The target was a BolA-like protein.

Target sequence: MSMNADDLIAFLQTHFPDAFIQAANQGTKFDVRVVDASFEGKRAVQRQQTVYALVNDKIASGDIHALNIQALTPAEWDVQSQG

Starting nanobody, numbered sequentially along the chain rather than by an antibody scheme: QVQLVESGGGLVQPGGSLRLSCAASGFTISNYHMTWVRQAPGKGPEWIATILGFGGTRYADSTKGRFTISRDNAKNTLYLQMTSLKPEDTALYYCARLRLAFGFREEIDYRGPGTQVTVSS

This is the structural model for those sequences.
Amino acid sequence: MSMNADDLIAFLQTHFPDAFIQAANQGTKFDVRVVDASFEGKRAVQRQQTVYALVNDKIASGDIHALNIQALTPAEWDVQSQG
Amino acid sequence: QVQLVESGGGLVQPGGSLRLSCAASGFTISNYHMTWVRQAPGKGPEWIATILGFGGTRYADSTKGRFTISRDNAKNTLYLQMTSLKPEDTALYYCARLRLAFGFREEIDYRGPGTQVTVSS
């Protein structure tokens, strides 16, 4: 069974119910952006480790071969998207 | 089934106002960046305004101060309030949904058929 970006978004939304989540994939290579207030006060490594821990089984199964993560607070996202 | 349907266009005199609506179905608009684009005869598409998933807004310089993007999440509807309309604002206006593409690029994945705005001189 192949996983796509929409499947990953739906899965992560259950763990970040108030987050703004985007994802895209090429086969088993995924980009994911999670914008959530829970990241406030956390360093980038801590944020990425949180997301990796949630999808570890999907990496182990081979559904995800590569995962690029942007984990931001809403304030950080607002600044970045304004560009 | 993702669907975007614009309404509220029409013929208006210079200096007039219009409010465009974009009714969305098949998805929740606050989960996406939503945008308005216009296309005048003989010109390429022109970005007008974007509302971000968390509600921040961006505007093109050509319409800044005259147009306001907003949404009503309960009605799943996007709006464009246009004031001080000029003949050069004559165009087909359509709403679009932005999606993340691989490489962290943003692209339009769905657009509506558009609503015509004609500003007569």

All structures and binding effects described here were computed, not measured.

## Step 1: L100Q

L100, in the binder's CDR3, rested against target Q22 and A23. With L100Q, the modelled interaction became much weaker, and the starting sequence remained the working design. The variant could not be placed reliably on the target. Glutamine is close to leucine in size but polar, so the position probably depended on a nonpolar side chain.

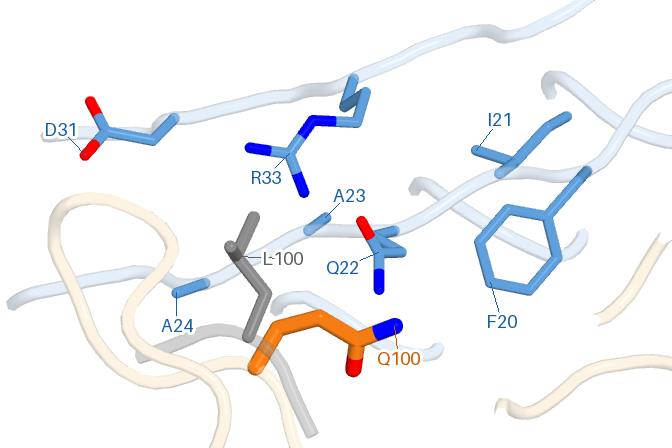
L100Q, with the old side chain in gray, the new in orange, and target residues including Q22, A23 and A24 in blue. Each close-up shows one of several predicted models, with close polar atoms joined by dashes; the text counts only contacts that most of the models share.

## Step 2: T57Y and R58S

In CDR2, T57Y changed a residue with no lasting target contact, while R58S removed an arginine lying against target Q82. The pair scored below the working design and was dropped. Y57 found no partner, and S58 still touched Q82. Losing arginine's reach and charge may have mattered, but the contacts did not explain the decline.

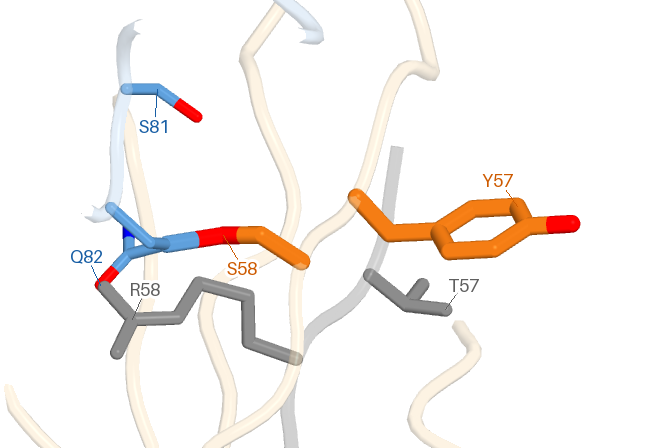
T57Y and R58S beside target S81 and Q82.

## Step 3: F102D

F102D put an acid in place of a CDR3 ring that touched target A24, N25, Q26, K29, F30 and D31. By the model, the variant was far less likely to bind, and it was discarded. No dependable bound structure emerged. One plausible cause was repulsion between the new carboxylate and target D31.

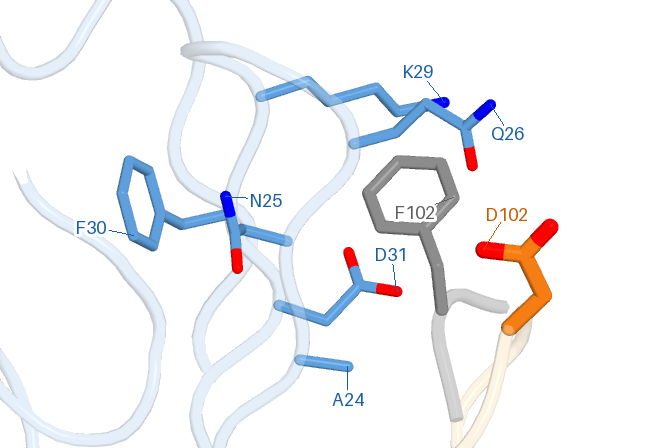
F102D with target A24, N25, Q26, K29, F30 and D31.

## Step 4: G56A and F102L

G56A added a methyl group where CDR2 grazed target D78, and F102L shrank the side chain covering the target patch from A24 to D31. The predicted effect was neutral, so the working design stood. A56 still grazed D78. L102 kept most of the patch but lost target K29 and F30, and binder F104 lost its backbone hydrogen bond to target D31. The ring at 102 therefore seemed dispensable.

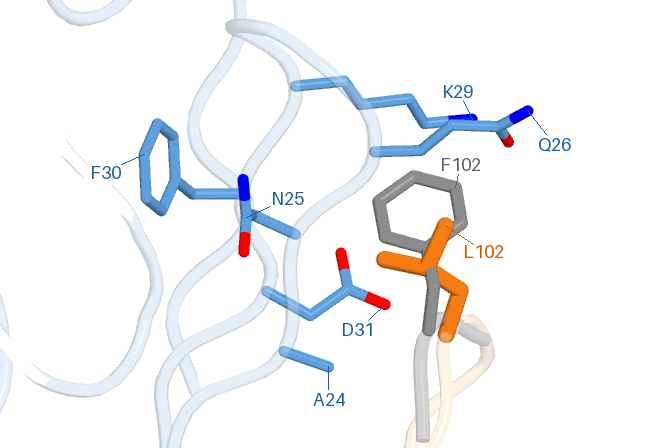
F102L near target A24, N25, Q26 and D31.

## Step 5: F54L and F104W

F54L altered a CDR2 residue seated on target F20, V35 and P74. F104W enlarged a CDR3 residue that lay against target D31, V32, R33, N68 and Q70 and made a backbone hydrogen bond to D31. The modelled interaction got stronger, and both mutations entered the working design.

Both new residues kept the same partners, and binder L100 gained target A24. Tryptophan's broader ring may have covered the target's strands more fully, although this step could not divide the credit.

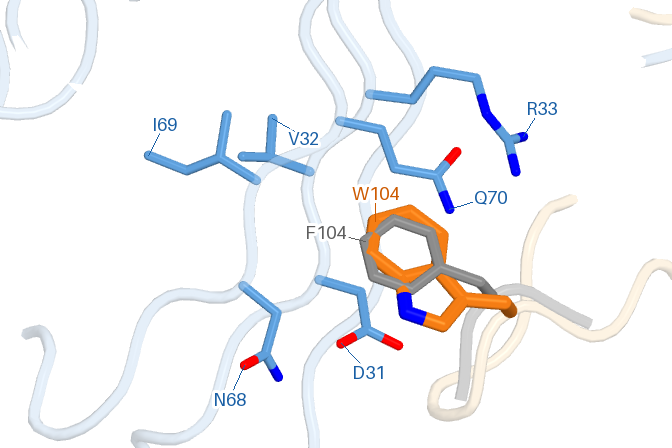
F104W among target D31, V32, R33, N68, I69 and Q70.

## Step 6: L100R and G103W

L100R placed a charge where leucine touched target Q22, A23 and A24. G103W replaced a CDR3 glycine whose backbone hydrogen-bonded to target D31. The variant scored far below the working design and was set aside. It had no credible placement on the target. Burying a charge or crowding the loop with tryptophan could each have been responsible.

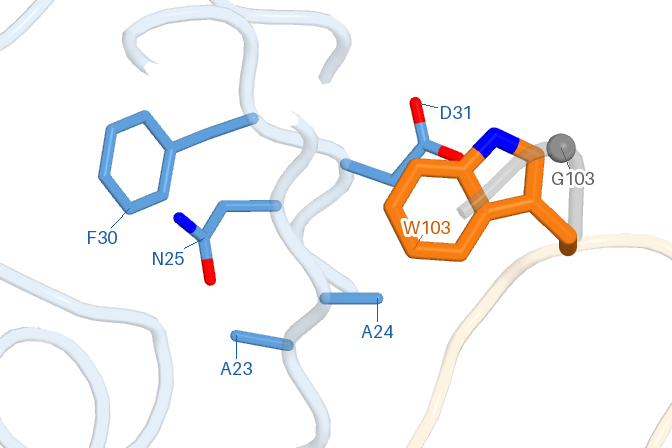
G103W overlaid on the earlier design's pose, near target A23, A24, N25, F30 and D31.

## Step 7: R58S and W104Y

By now, binder R58 formed a salt bridge with target D78, hydrogen-bonded to S81 and touched Q82. R58S shortened it, while W104Y reduced the ring on the target strands around R33 and N68. The predicted effect was negative, and neither mutation was kept.

S58 lost steady contact with the target. Y104 hydrogen-bonded to the backbone of target V32 and N68 but no longer lay against R33, and binder L100 lost target A24. The new bonds apparently did not repay these losses.

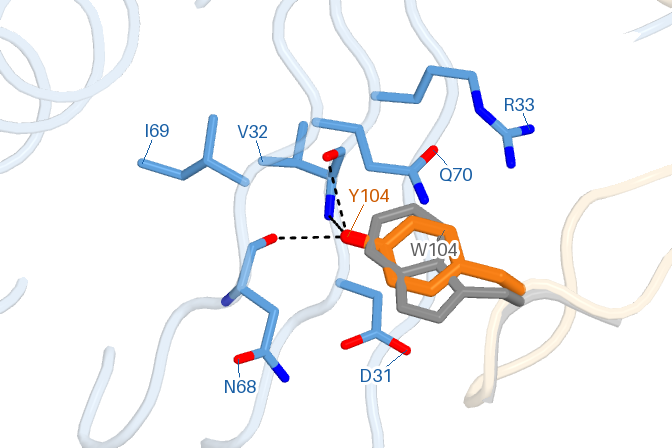
W104Y with target D31, V32, R33, N68 and Q70.

## Step 8: G56A

G56A was tried alone, at a CDR2 glycine that now had no consistent partner. The variant scored level with the working design, which kept its glycine. A56 only brushed target D78, suggesting that a methyl group at this edge neither added much nor got in the way.

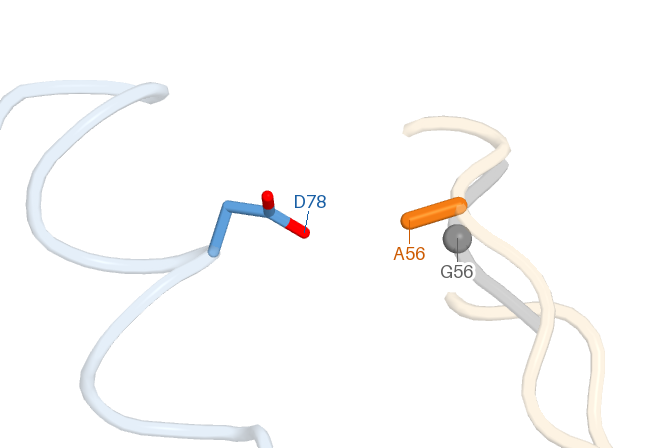
G56A beside target D78.

## Step 9: F102N and W104T

F102N and W104T exchanged two CDR3 rings for small polar groups. The first ring had covered the target patch around N25, the second the strands around R33 and Q70. The modelled interaction weakened sharply, and the pair was rejected. No trustworthy complex was predicted, perhaps because too much nonpolar surface had gone at once.

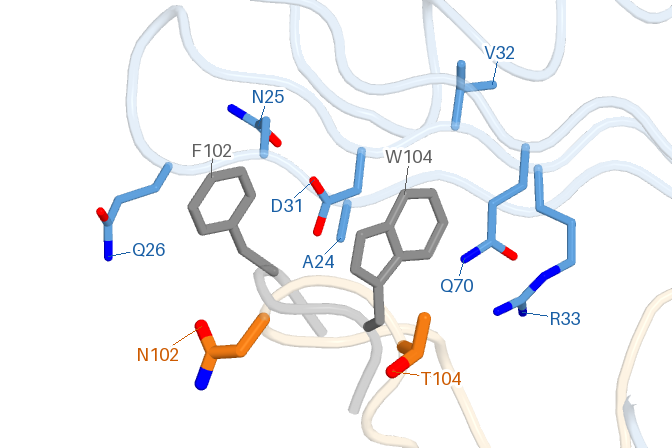
F102N and W104T overlaid on the earlier design's pose, near target A24, N25, D31, R33 and Q70.

## Step 10: G53W and W104H

G53W added bulk where CDR2 lightly touched target F20, and W104H put a smaller, more polar ring on the strands bearing target D31 and N68. The predicted effect was strongly negative, leaving the working design unchanged.

W53 reached target F20, V35 and W77, but binder L54 lost F20 and V35. H104 made backbone hydrogen bonds to target D31 and R33 yet packed against only D31 and N68, while binder L100 traded target A24 for V32 and R33. W53 may have displaced its neighbour while histidine covered too little surface.

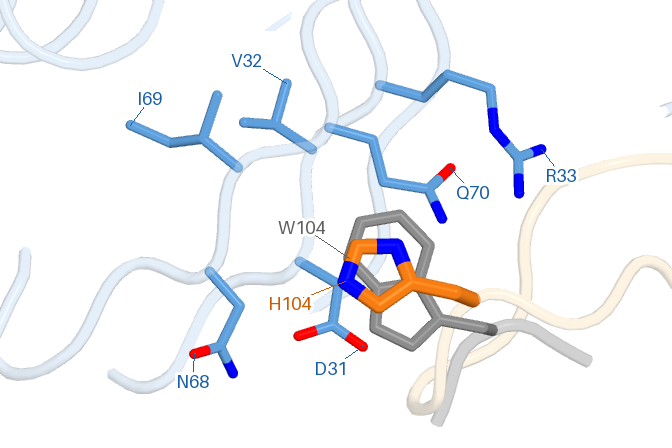
W104H among target D31, V32, R33, N68 and Q70.

## Step 11: G53D and R58H

G53D introduced an acid at the glycine skimming target F20, and R58H replaced the arginine holding target D78, S81 and Q82. The model rated this variant much less likely to bind, and it went no further. Its position on the target was unresolved. Adding negative charge while removing positive charge probably suited neither aromatic F20 nor acidic D78.

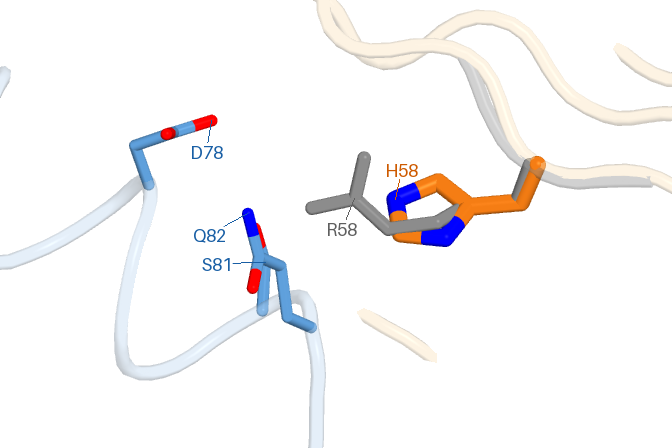
R58H overlaid on the earlier design's pose, with target D78, S81 and Q82.

## Step 12: H33S

H33S shortened a CDR1 residue that leaned on target F20 and W77. The variant scored above the working design and replaced it. S33 made only faint contact with those rings, but binder G53 gained a backbone hydrogen bond to W77. Binder R99 lost its salt bridge with target D6. The smaller side chain may have let CDR2 settle more closely against the target's helix.

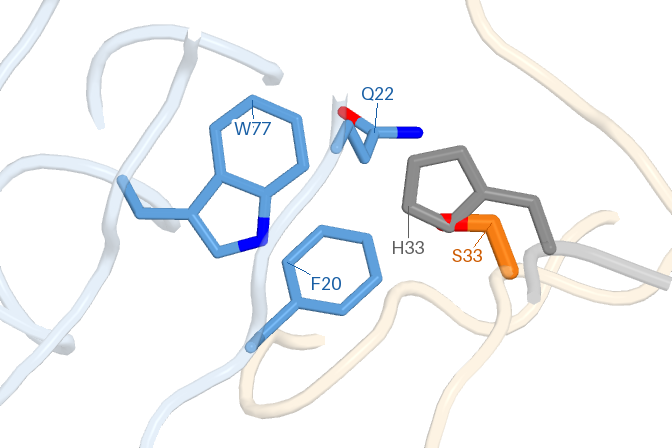
H33S near target F20, Q22 and W77.

## Step 13: F102M and W104D

F102M replaced the ring on the target's A24 to D31 patch with a flexible chain, and W104D replaced the ring lying across target R33 and its neighbours with an acid. The modelled interaction got weaker, and neither mutation was retained.

M102 kept target A24, N25, K29 and D31, and binder L100 gained D31. D104 formed a salt bridge with target R33 but lost tryptophan's other contacts. An ion pair was probably a poor substitute for broad packing.

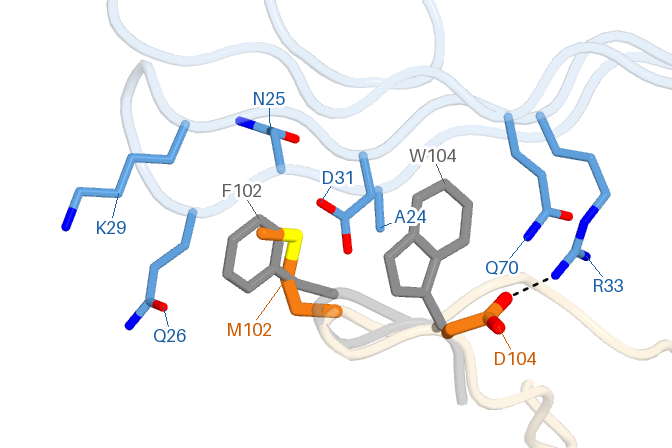
F102M and W104D with target A24, N25, K29, D31 and R33.

## Step 14: G56A and W104F

G56A, at the glycine just touching target D78, was combined with W104F, which restored the original ring on the strands around target R33 and N68. The predicted effect was negative, and the working design stayed.

A56 and F104 kept their predecessors' partners, but binder G53 lost its hydrogen bond to target W77, and binder L100 lost target A24. Since G56A alone had been neutral earlier, the smaller ring was the likelier cause.

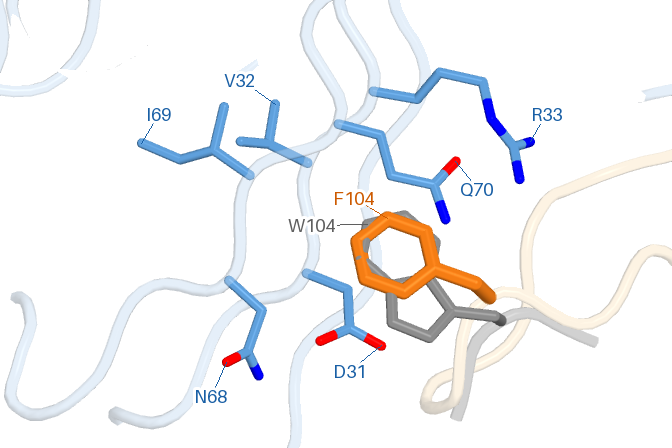
W104F beside target D31, V32, R33, N68 and Q70.

## Step 15: L100Y and F102Y

L100Y enlarged the residue against target Q22, A23 and A24, while F102Y added a hydroxyl to the ring on the adjoining patch. The pair scored far below the working design and was abandoned. No convincing bound arrangement was found. Tyrosine may have been too bulky at 100, though the two mutations were not separated.

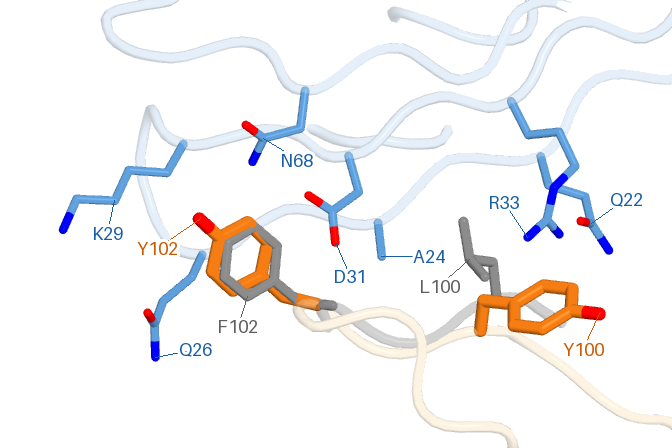
L100Y and F102Y near target Q22, A24, Q26, K29 and D31.

## Step 16: A101G and F102K

A101G trimmed a CDR3 residue in glancing contact with target A24 and D31. F102K put a positive charge in place of the ring spanning target A24 to D31. By the model, the variant was more likely to bind, and it became the working design.

Neither new residue held a steady contact, and binder G103 and W104 lost their backbone hydrogen bonds to target D31. However, binder R99 regained its salt bridge with target D6 and hydrogen-bonded to the backbone of target A23, while binder L100 reached D31. Glycine's flexibility, lysine's preference for water, or both may have let the loop rearrange.

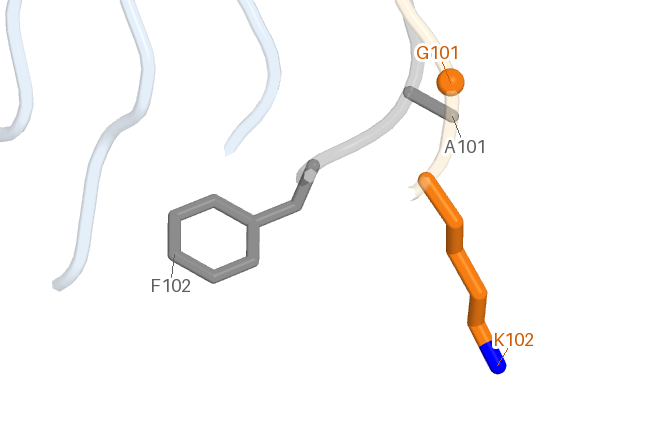
A101G and F102K, with the old binder overlaid on the new pose and no target residue close enough to draw.

## What the predictions favored

The best design carried H33S, F54L, A101G, F102K and F104W. It scored far above the start, and its interface was predicted with confidence.

Final sequence: QVQLVESGGGLVQPGGSLRLSCAASGFTISNYSMTWVRQAPGKGPEWIATILGLGGTRYADSTKGRFTISRDNAKNTLYLQMTSLKPEDTALYYCARLRLGKGWREEIDYRGPGTQVTVSS

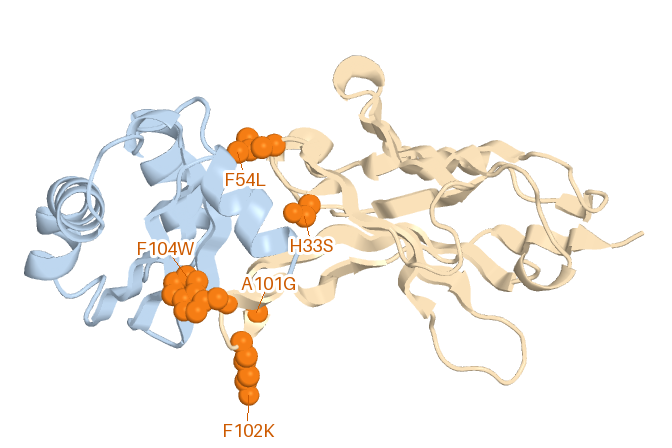
The final complex, with the target in pale blue, the binder in pale orange and the changed side chains as orange spheres.

In CDR3, the predictions favored a large aromatic at 104, best of all tryptophan, across target D31 to R33 and N68 to Q70. They also favored leucine at 100, against target Q22 to A24. Binder R99 paired with target D6, and binder E106 hydrogen-bonded to target Q22, though neither was varied.

In CDR2, the favored design had nonpolar L52 on target W77 and S81, and L54 on target F20, V35 and P74. Glycine at 53 bonded to target W77, and arginine at 58 engaged target D78, S81 and Q82. A small serine at binder 33 and the G101 and K102 pair were preferred despite making less contact themselves.

The predictions argued against an acid at binder 102, glutamine at 100 and smaller residues at 104. On the evidence of paired mutations only, they also disfavored charge or bulk at 53 and 100, bulk at 103, and the loss of R58.